Engineer: The site on this terminase small subunit from Actinomycetes is a helical surface that mixes acidic, basic and nonpolar side chains. How does a nanobody cover the greasy parts without burying charges unpaired?

The target sequence is: MALAWARAGKVLDERKGRPMTMPYADEDAPLIPMPELKLPALRQAVATVAPSRLPEFFEDLQKAFVRAGDEDSVVPIRMFYRQWGVVVEIERHPGTARRLHAAEQAVNSPDPAVREQAIRAAGEIVRAAHRKVAGGG

The starting nanobody is: EVQLLESGGGEVQPGGSLRLSCAASGFIIILYFMHWYRQAPGKQREWVSTISMAGDTSYAESVKGRFTISRDNAKNTLYLQMSSLRAEDTAVYYCARSRFEDDNPDVWGQGTLVTVKP

Computed backbone of the complex, before any changes:
Amino acid sequence: MALAWARAGKVLDERKGRPMTMPYADEDAPLIPMPELKLPALRQAVATVAPSRLPEFFEDLQKAFVRAGDEDSVVPIRMFYRQWGVVVEIERHPGTARRLHAAEQAVNSPDPAVREQAIRAAGEIVRAAHRKVAGGG
Amino acid sequence: EVQLLESGGGEVQPGGSLRLSCAASGFIIILYFMHWYRQAPGKQREWVSTISMAGDTSYAESVKGRFTISRDNAKNTLYLQMSSLRAEDTAVYYCARSRFEDDNPDVWGQGTLVTVKP
């Protein structure tokens, strides 16, 4: 199975220094604050919340750089930042990331109602992340 | 088992309208850039329209104002509403996905033929 939005195999998964059973803790508290949508902060964030996607991140960066040069335009670079900003926004919230991963798995369900619900849930997550990135950016 | 399947092509008179559909399976379309391309006989495949993950749309100049790209997230389906069709719109239409707007798409449909009769 390719990297989902699941755990990255970290040995020390620190819980903000508090017990996991705290009844009032925000169970979807972000792992990191939202980074600036530029290098090196964005790369460091990807390495922290989605390390298995670093090869994809660098491939996309290289393509954006090439296109920017070919087009004499920063637009491909801005789009690269926005795209990976959305990934980081989702992944830095473990509960949200798990729900998106579950939705991606559920699109393979033989049950049409399950597929439709999965697609709706994923859409809500992605739309919210895009709003955060656009509003922060 | 990632697939794209186009439908809705057919024959139409000049000035007519068609709506193409592209059903996606094995992935969720709003996580990607989704595109329509077309290829007329003997011509290179050309870009027609794109919808971004955020819903932003763009169009080739030759179709702007006549074609509308859209999607139905609940049905995981991409659409192309074509209006004011002309003979030069005759082509096989393909839907495609990419991770990046100007990237080469990594998944293509089989295509659906649109014929605008003279």

Analyst: Every structure and binding effect discussed here is a prediction, not an experimental finding. The starting nanobody has no reliable placement on the target. Each variant is compared with the parent sequence, meaning the best design so far.

Engineer: What does D103S, in the binder's CDR3, do?

Analyst: Computed binding is about unchanged, so the parent sequence stays. The substitution removes a negative charge, but neither version settles into a pose whose contacts can be trusted.

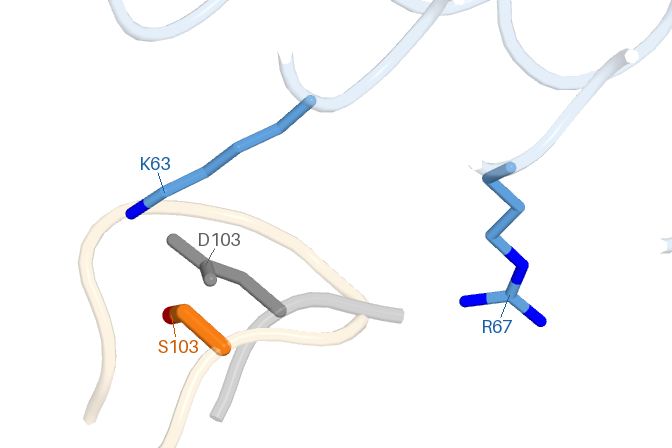
D103S with target K63 and R67, showing the old side chain in gray, the new one in orange and target residues in blue. These views use one predicted model apiece and draw its polar contacts as dashes; the discussion ignores those that don't recur across predictions.

Engineer: And R99Y+F100L, in the same loop?

Analyst: The calculation disfavors the pair, and it is dropped. A positive charge becomes an aromatic ring while its neighbor shrinks, but without a reliable pose, no contacts explain the result.

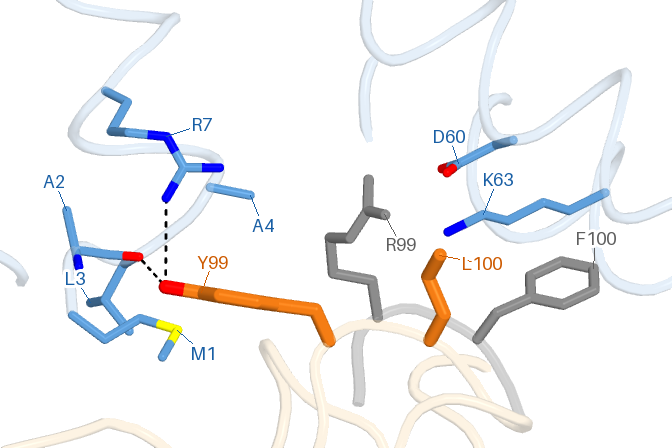
R99Y+F100L with target M1, A2, L3, A4, R7, D60 and K63.

Engineer: What about M53T, in CDR2?

Analyst: This variant is predicted to bind far more tightly and becomes the parent sequence. A well-defined pose appears, with binder T53 hydrogen-bonding to target H130. A short, polar side chain plausibly fits here better than the longer methionine.

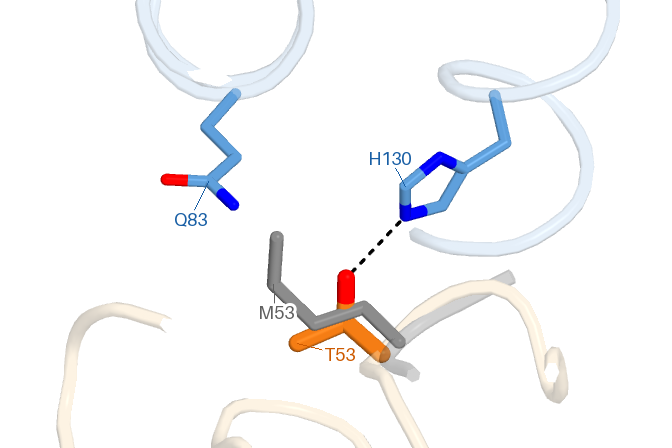
M53T with target Q83 and H130.

Engineer: How does R99H, in CDR3, fare?

Analyst: Computed binding goes down, so arginine stays. Binder R99 lies against target E56 and forms salt bridges with E56 and D60, whereas histidine holds no steady contact. It is probably too short and too weakly charged for this acidic patch. A new contact between binder F100 and target D60 does not compensate.

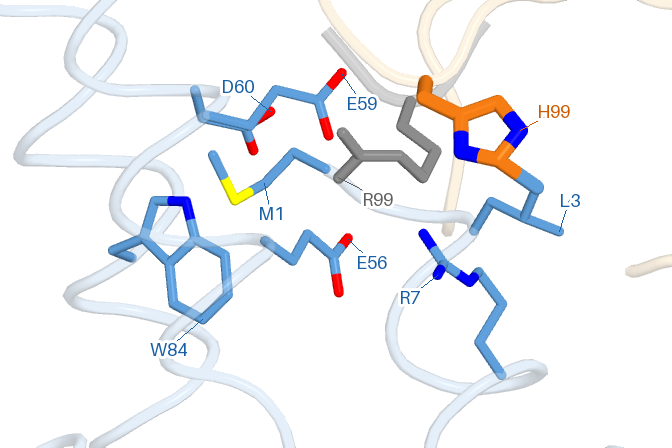
R99H with target residues including E56, E59 and D60.

Engineer: What happens with A54P, in CDR2?

Analyst: It is predicted to bind more weakly and is set aside. Both residues touch target H130, but the binder loses the T53 hydrogen bond to H130, I28's contact with I119 and F100's with F80, while F100 gains target K63. Proline's rigid backbone may shift how the loops sit.

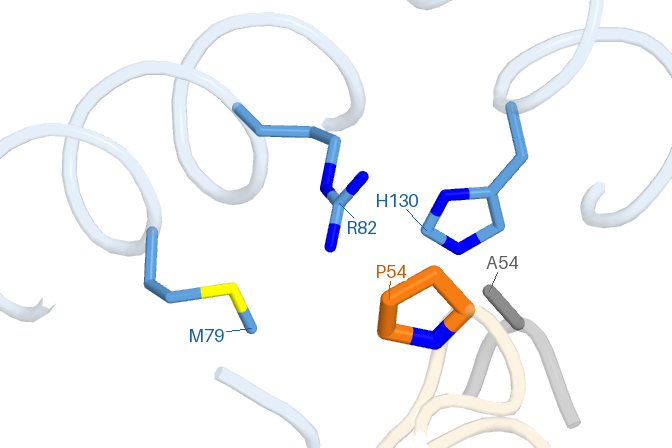
A54P with target M79, R82 and H130.

Engineer: And I28T, in CDR1?

Analyst: Computed binding falls sharply, so I28 is kept. Isoleucine nestles among target A103, V107, I119 and A122, and with threonine the pose becomes uncertain. A smaller, more polar side chain probably serves this hydrophobic patch poorly.

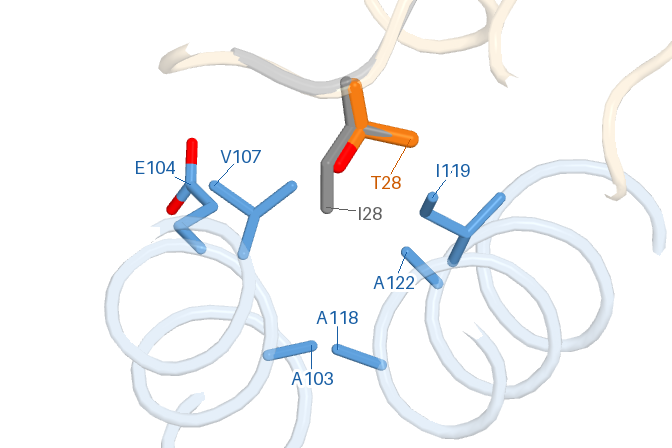
I28T laid onto the parent sequence's pose, with target residues including A103, V107, I119 and A122.

Engineer: What does A54N do?

Analyst: It is computed to be unfavorable, and alanine stays. Asparagine rests against target H130 just as alanine does, so the contacts do not explain the loss.

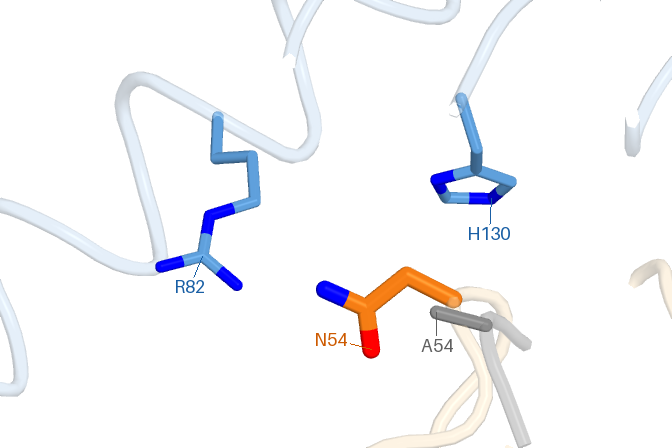
A54N with target R82 and H130.

Engineer: How about I30N+F100Q, spanning CDR1 and CDR3?

Analyst: The calculation strongly disfavors it, so neither is kept. Binder I30 had covered target G123 and V126, and F100 had met target F80 and Q83; the variant has no dependable pose. Polar amides likely sacrifice hydrophobic packing, though the two effects cannot be separated.

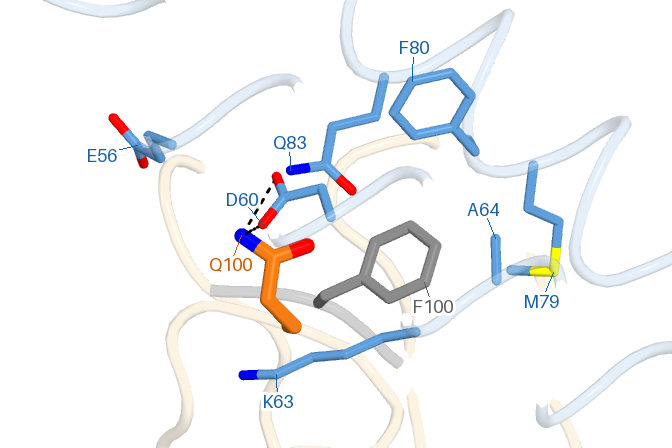
F100Q with target residues including M79, F80 and Q83.

Engineer: And F33W+D102S, in those same loops?

Analyst: Computed binding goes up, making this the parent sequence. Binder F33 merely leaned on target Q83, while W33 hydrogen-bonds to it and touches M79. Position 102 gives up a salt bridge with target R67, and serine only grazes K63 and R67. Binder L31 also gains target L100, and F100 gains D60. Tryptophan's larger ring and NH donor may help, but this pair does not isolate them.

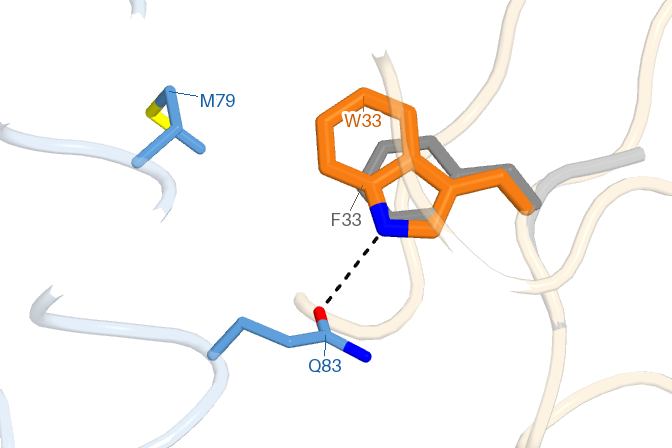
F33W with target M79 and Q83.

Engineer: What does S102Q change?

Analyst: Predicted binding stays about level, and serine remains. Glutamine reaches far enough to rest on target R67, which serine only brushes, but that contact brings no evident benefit.

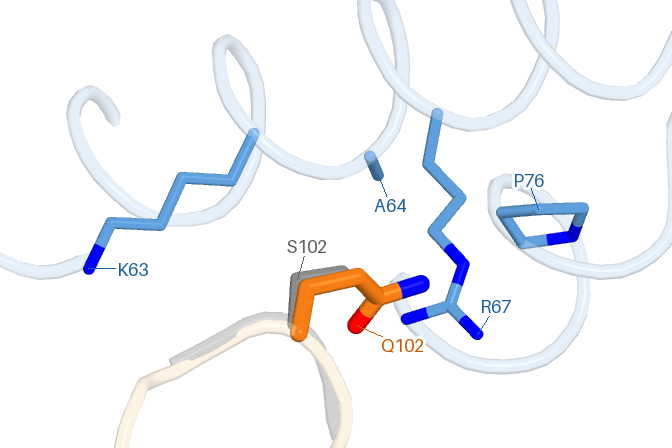
S102Q with target K63, A64, R67 and P76.

Engineer: What about F27I+S102D, in CDR1 and CDR3?

Analyst: The calculation finds little difference, so the parent sequence stands. Either residue at binder position 27 only skims target V107, and D102 now leans on target K63. Binder T53 adds a backbone hydrogen bond with target H130, and R99 a salt bridge with E59, without net gain. Since aspartate returns at no apparent cost, W33 seems the likelier source of the earlier improvement.

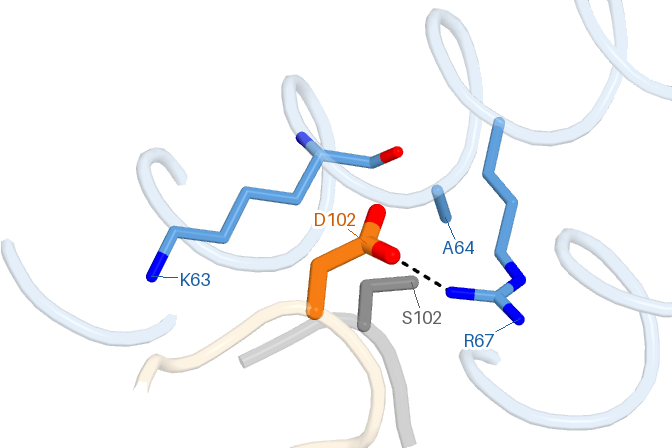
S102D with target K63, A64 and R67.

Engineer: How does I28D fare?

Analyst: It is predicted to bind far more weakly and is discarded. Packing against target A103, V107, I119 and A122 gives way to an unreliable pose. Stripping water from a carboxylate is costly, so, as with threonine, the patch appears to need a nonpolar partner.

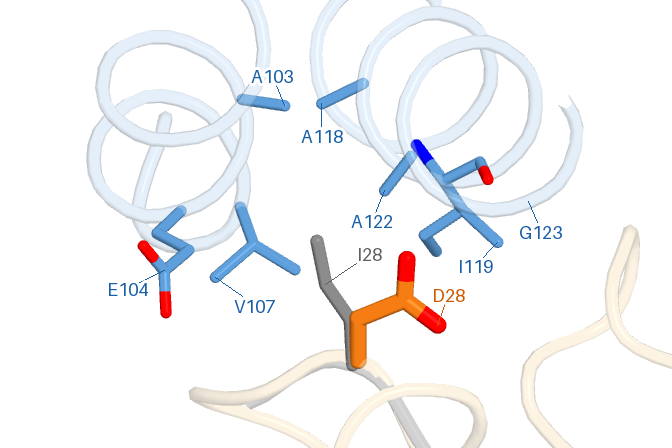
I28D laid onto the parent sequence's pose, with target residues including A103, V107, I119 and A122.

Engineer: And F100G+S102D?

Analyst: Computed binding goes down, and the pair is dropped. The binder's F100 ring spanned target D60, M79, F80 and Q83; glycine keeps no lasting contact. Binder W33 also loses its hydrogen bond to Q83. It is not enough that D102 meets target K63, or that R99 gains target E59 and escapes the like-charged R53. S102D was tolerated alongside F27I, so the missing ring is the likelier cause.

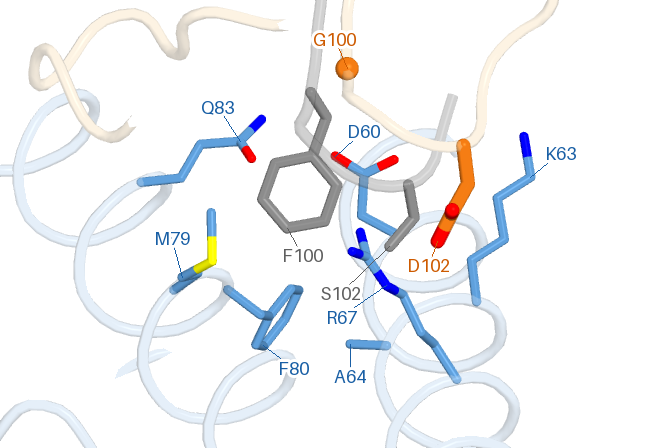
F100G+S102D with target D60, K63, A64, R67, M79, F80 and Q83.

Engineer: What comes of L31F+F100L, in CDR1 and CDR3?

Analyst: It is computed to be highly unfavorable and is not carried forward. Binder F31 keeps leucine's contacts with target L100 and E104 and adds W5, A122 and V126. At binder position 100, leucine retains target D60 and F80 but loses M79 and Q83. Binder S102 gains target R67, while I28 loses A103. The new ring may crowd CDR1, or leucine may underfill its site; added contacts alone do not ensure a better fit.

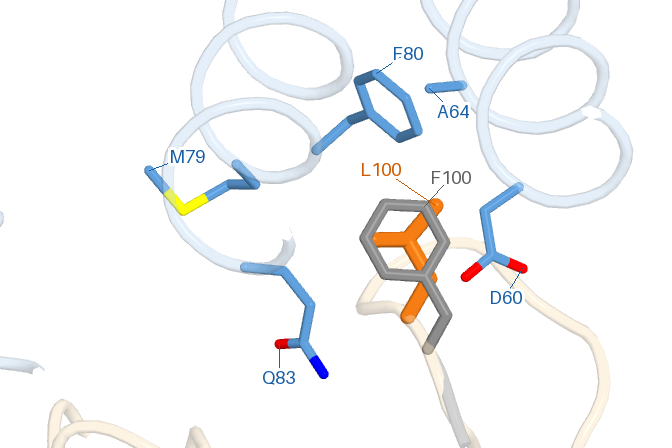
F100L with target D60, A64, M79, F80 and Q83.

Engineer: What does R99Y do alone?

Analyst: Computed binding drops steeply, so R99 remains. Its salt bridges with target E56 and D60 and its backbone hydrogen bond with Q83 disappear. Tyrosine instead touches target A2 and hydrogen-bonds to that residue's backbone. Together with histidine, this suggests the acidic patch needs a long, positive side chain, despite target R53 nearby.

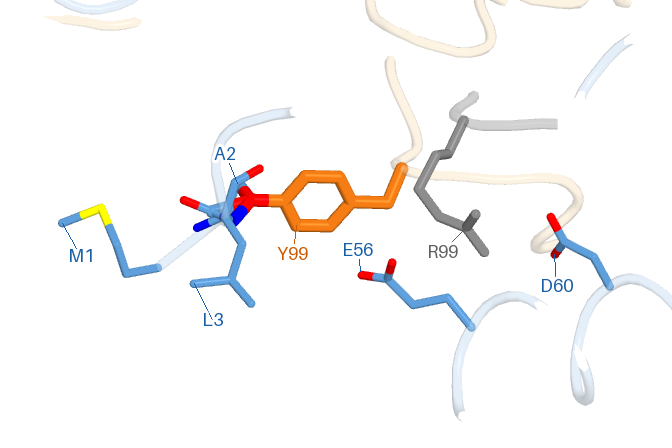
R99Y with target M1, A2, L3, E56 and D60.

Engineer: How about I28R+D56Y, in CDR1 and CDR2?

Analyst: This variant is heavily disfavored by the calculation, and the parent sequence holds. No clear pose survives. Arginine puts a charge where I28 met the hydrophobic patch, and tyrosine removes the carboxylate that paired binder D56 with target R82. Either could be responsible.

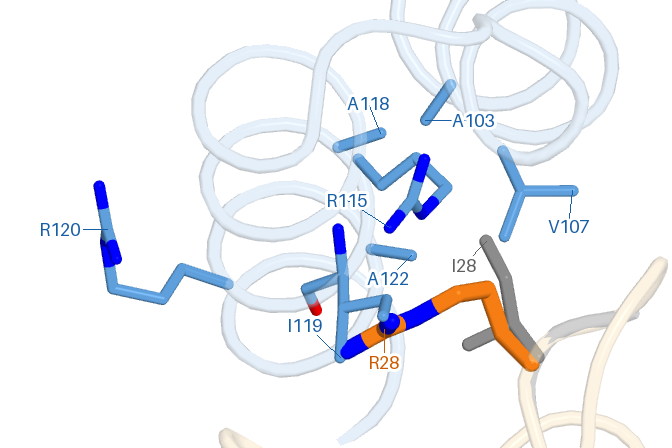
I28R laid onto the parent sequence's pose, with target residues including A103, V107, I119 and A122.

Engineer: And E101F, in CDR3?

Analyst: It is predicted to bind much more tightly and becomes the parent sequence. Glutamate hardly reached target R67, P76 and M79, whereas phenylalanine sits against K63, A64, R67 and P76. The ring probably exploits alanine, proline and the hydrocarbon stems of the basic residues. Binder R99 also gains a salt bridge with target E59, and F100 a contact with K63, although T53 loses its earlier hydrogen bond to H130.

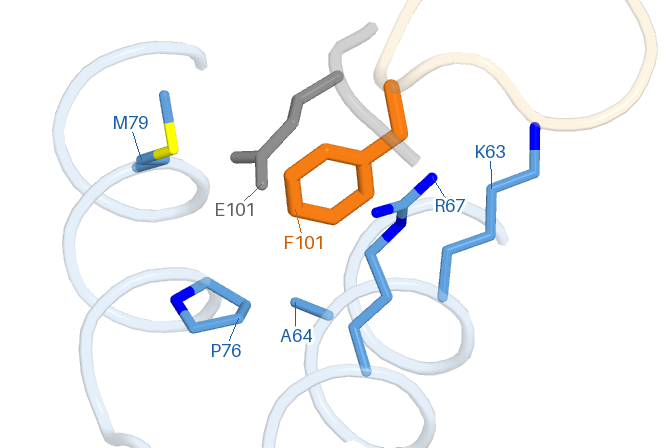
E101F with target K63, A64, R67, P76 and M79.

Engineer: Which design is best overall?

Analyst: The one carrying F33W+M53T+E101F+D102S, which has a confidently modelled interface and is predicted to bind far more tightly than the start.

Its sequence is: EVQLLESGGGEVQPGGSLRLSCAASGFIIILYWMHWYRQAPGKQREWVSTISTAGDTSYAESVKGRFTISRDNAKNTLYLQMSSLRAEDTAVYYCARSRFFSDNPDVWGQGTLVTVKP

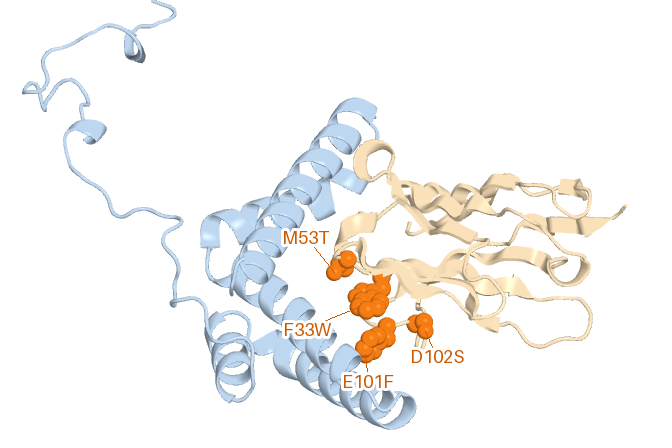
The final complex, with the target pale blue, the binder pale orange and side chains that differ from the start as orange spheres.

Engineer: What does this target want from a binder?

Analyst: In CDR1, the predictions favor aliphatic side chains: I28 against target A103, V107 and A122, and, on evidence from paired substitutions only, I30 against G123 and V126 and L31 against L100 and E104. Tryptophan at binder position 33 appears to suit target M79 and Q83.

In CDR2, they favor threonine at 53, which ends up hydrogen-bonded to target Q83 and, through a backbone bond, to H130, with alanine at 54. Binder D56 pairs with target R82, though its own contribution is not isolated.

In CDR3, they favor arginine at 99 for target E56, E59 and D60, followed by aromatic rings: F100 against target M79, F80 and Q83, and F101 against K63, A64, R67 and P76. Binder position 102 tolerates several polar residues.

The predictions argue against polar or charged residues at binder position 28, proline or asparagine at 54, losing the charge at 99 and, less certainly, shrinking the side chain at 100.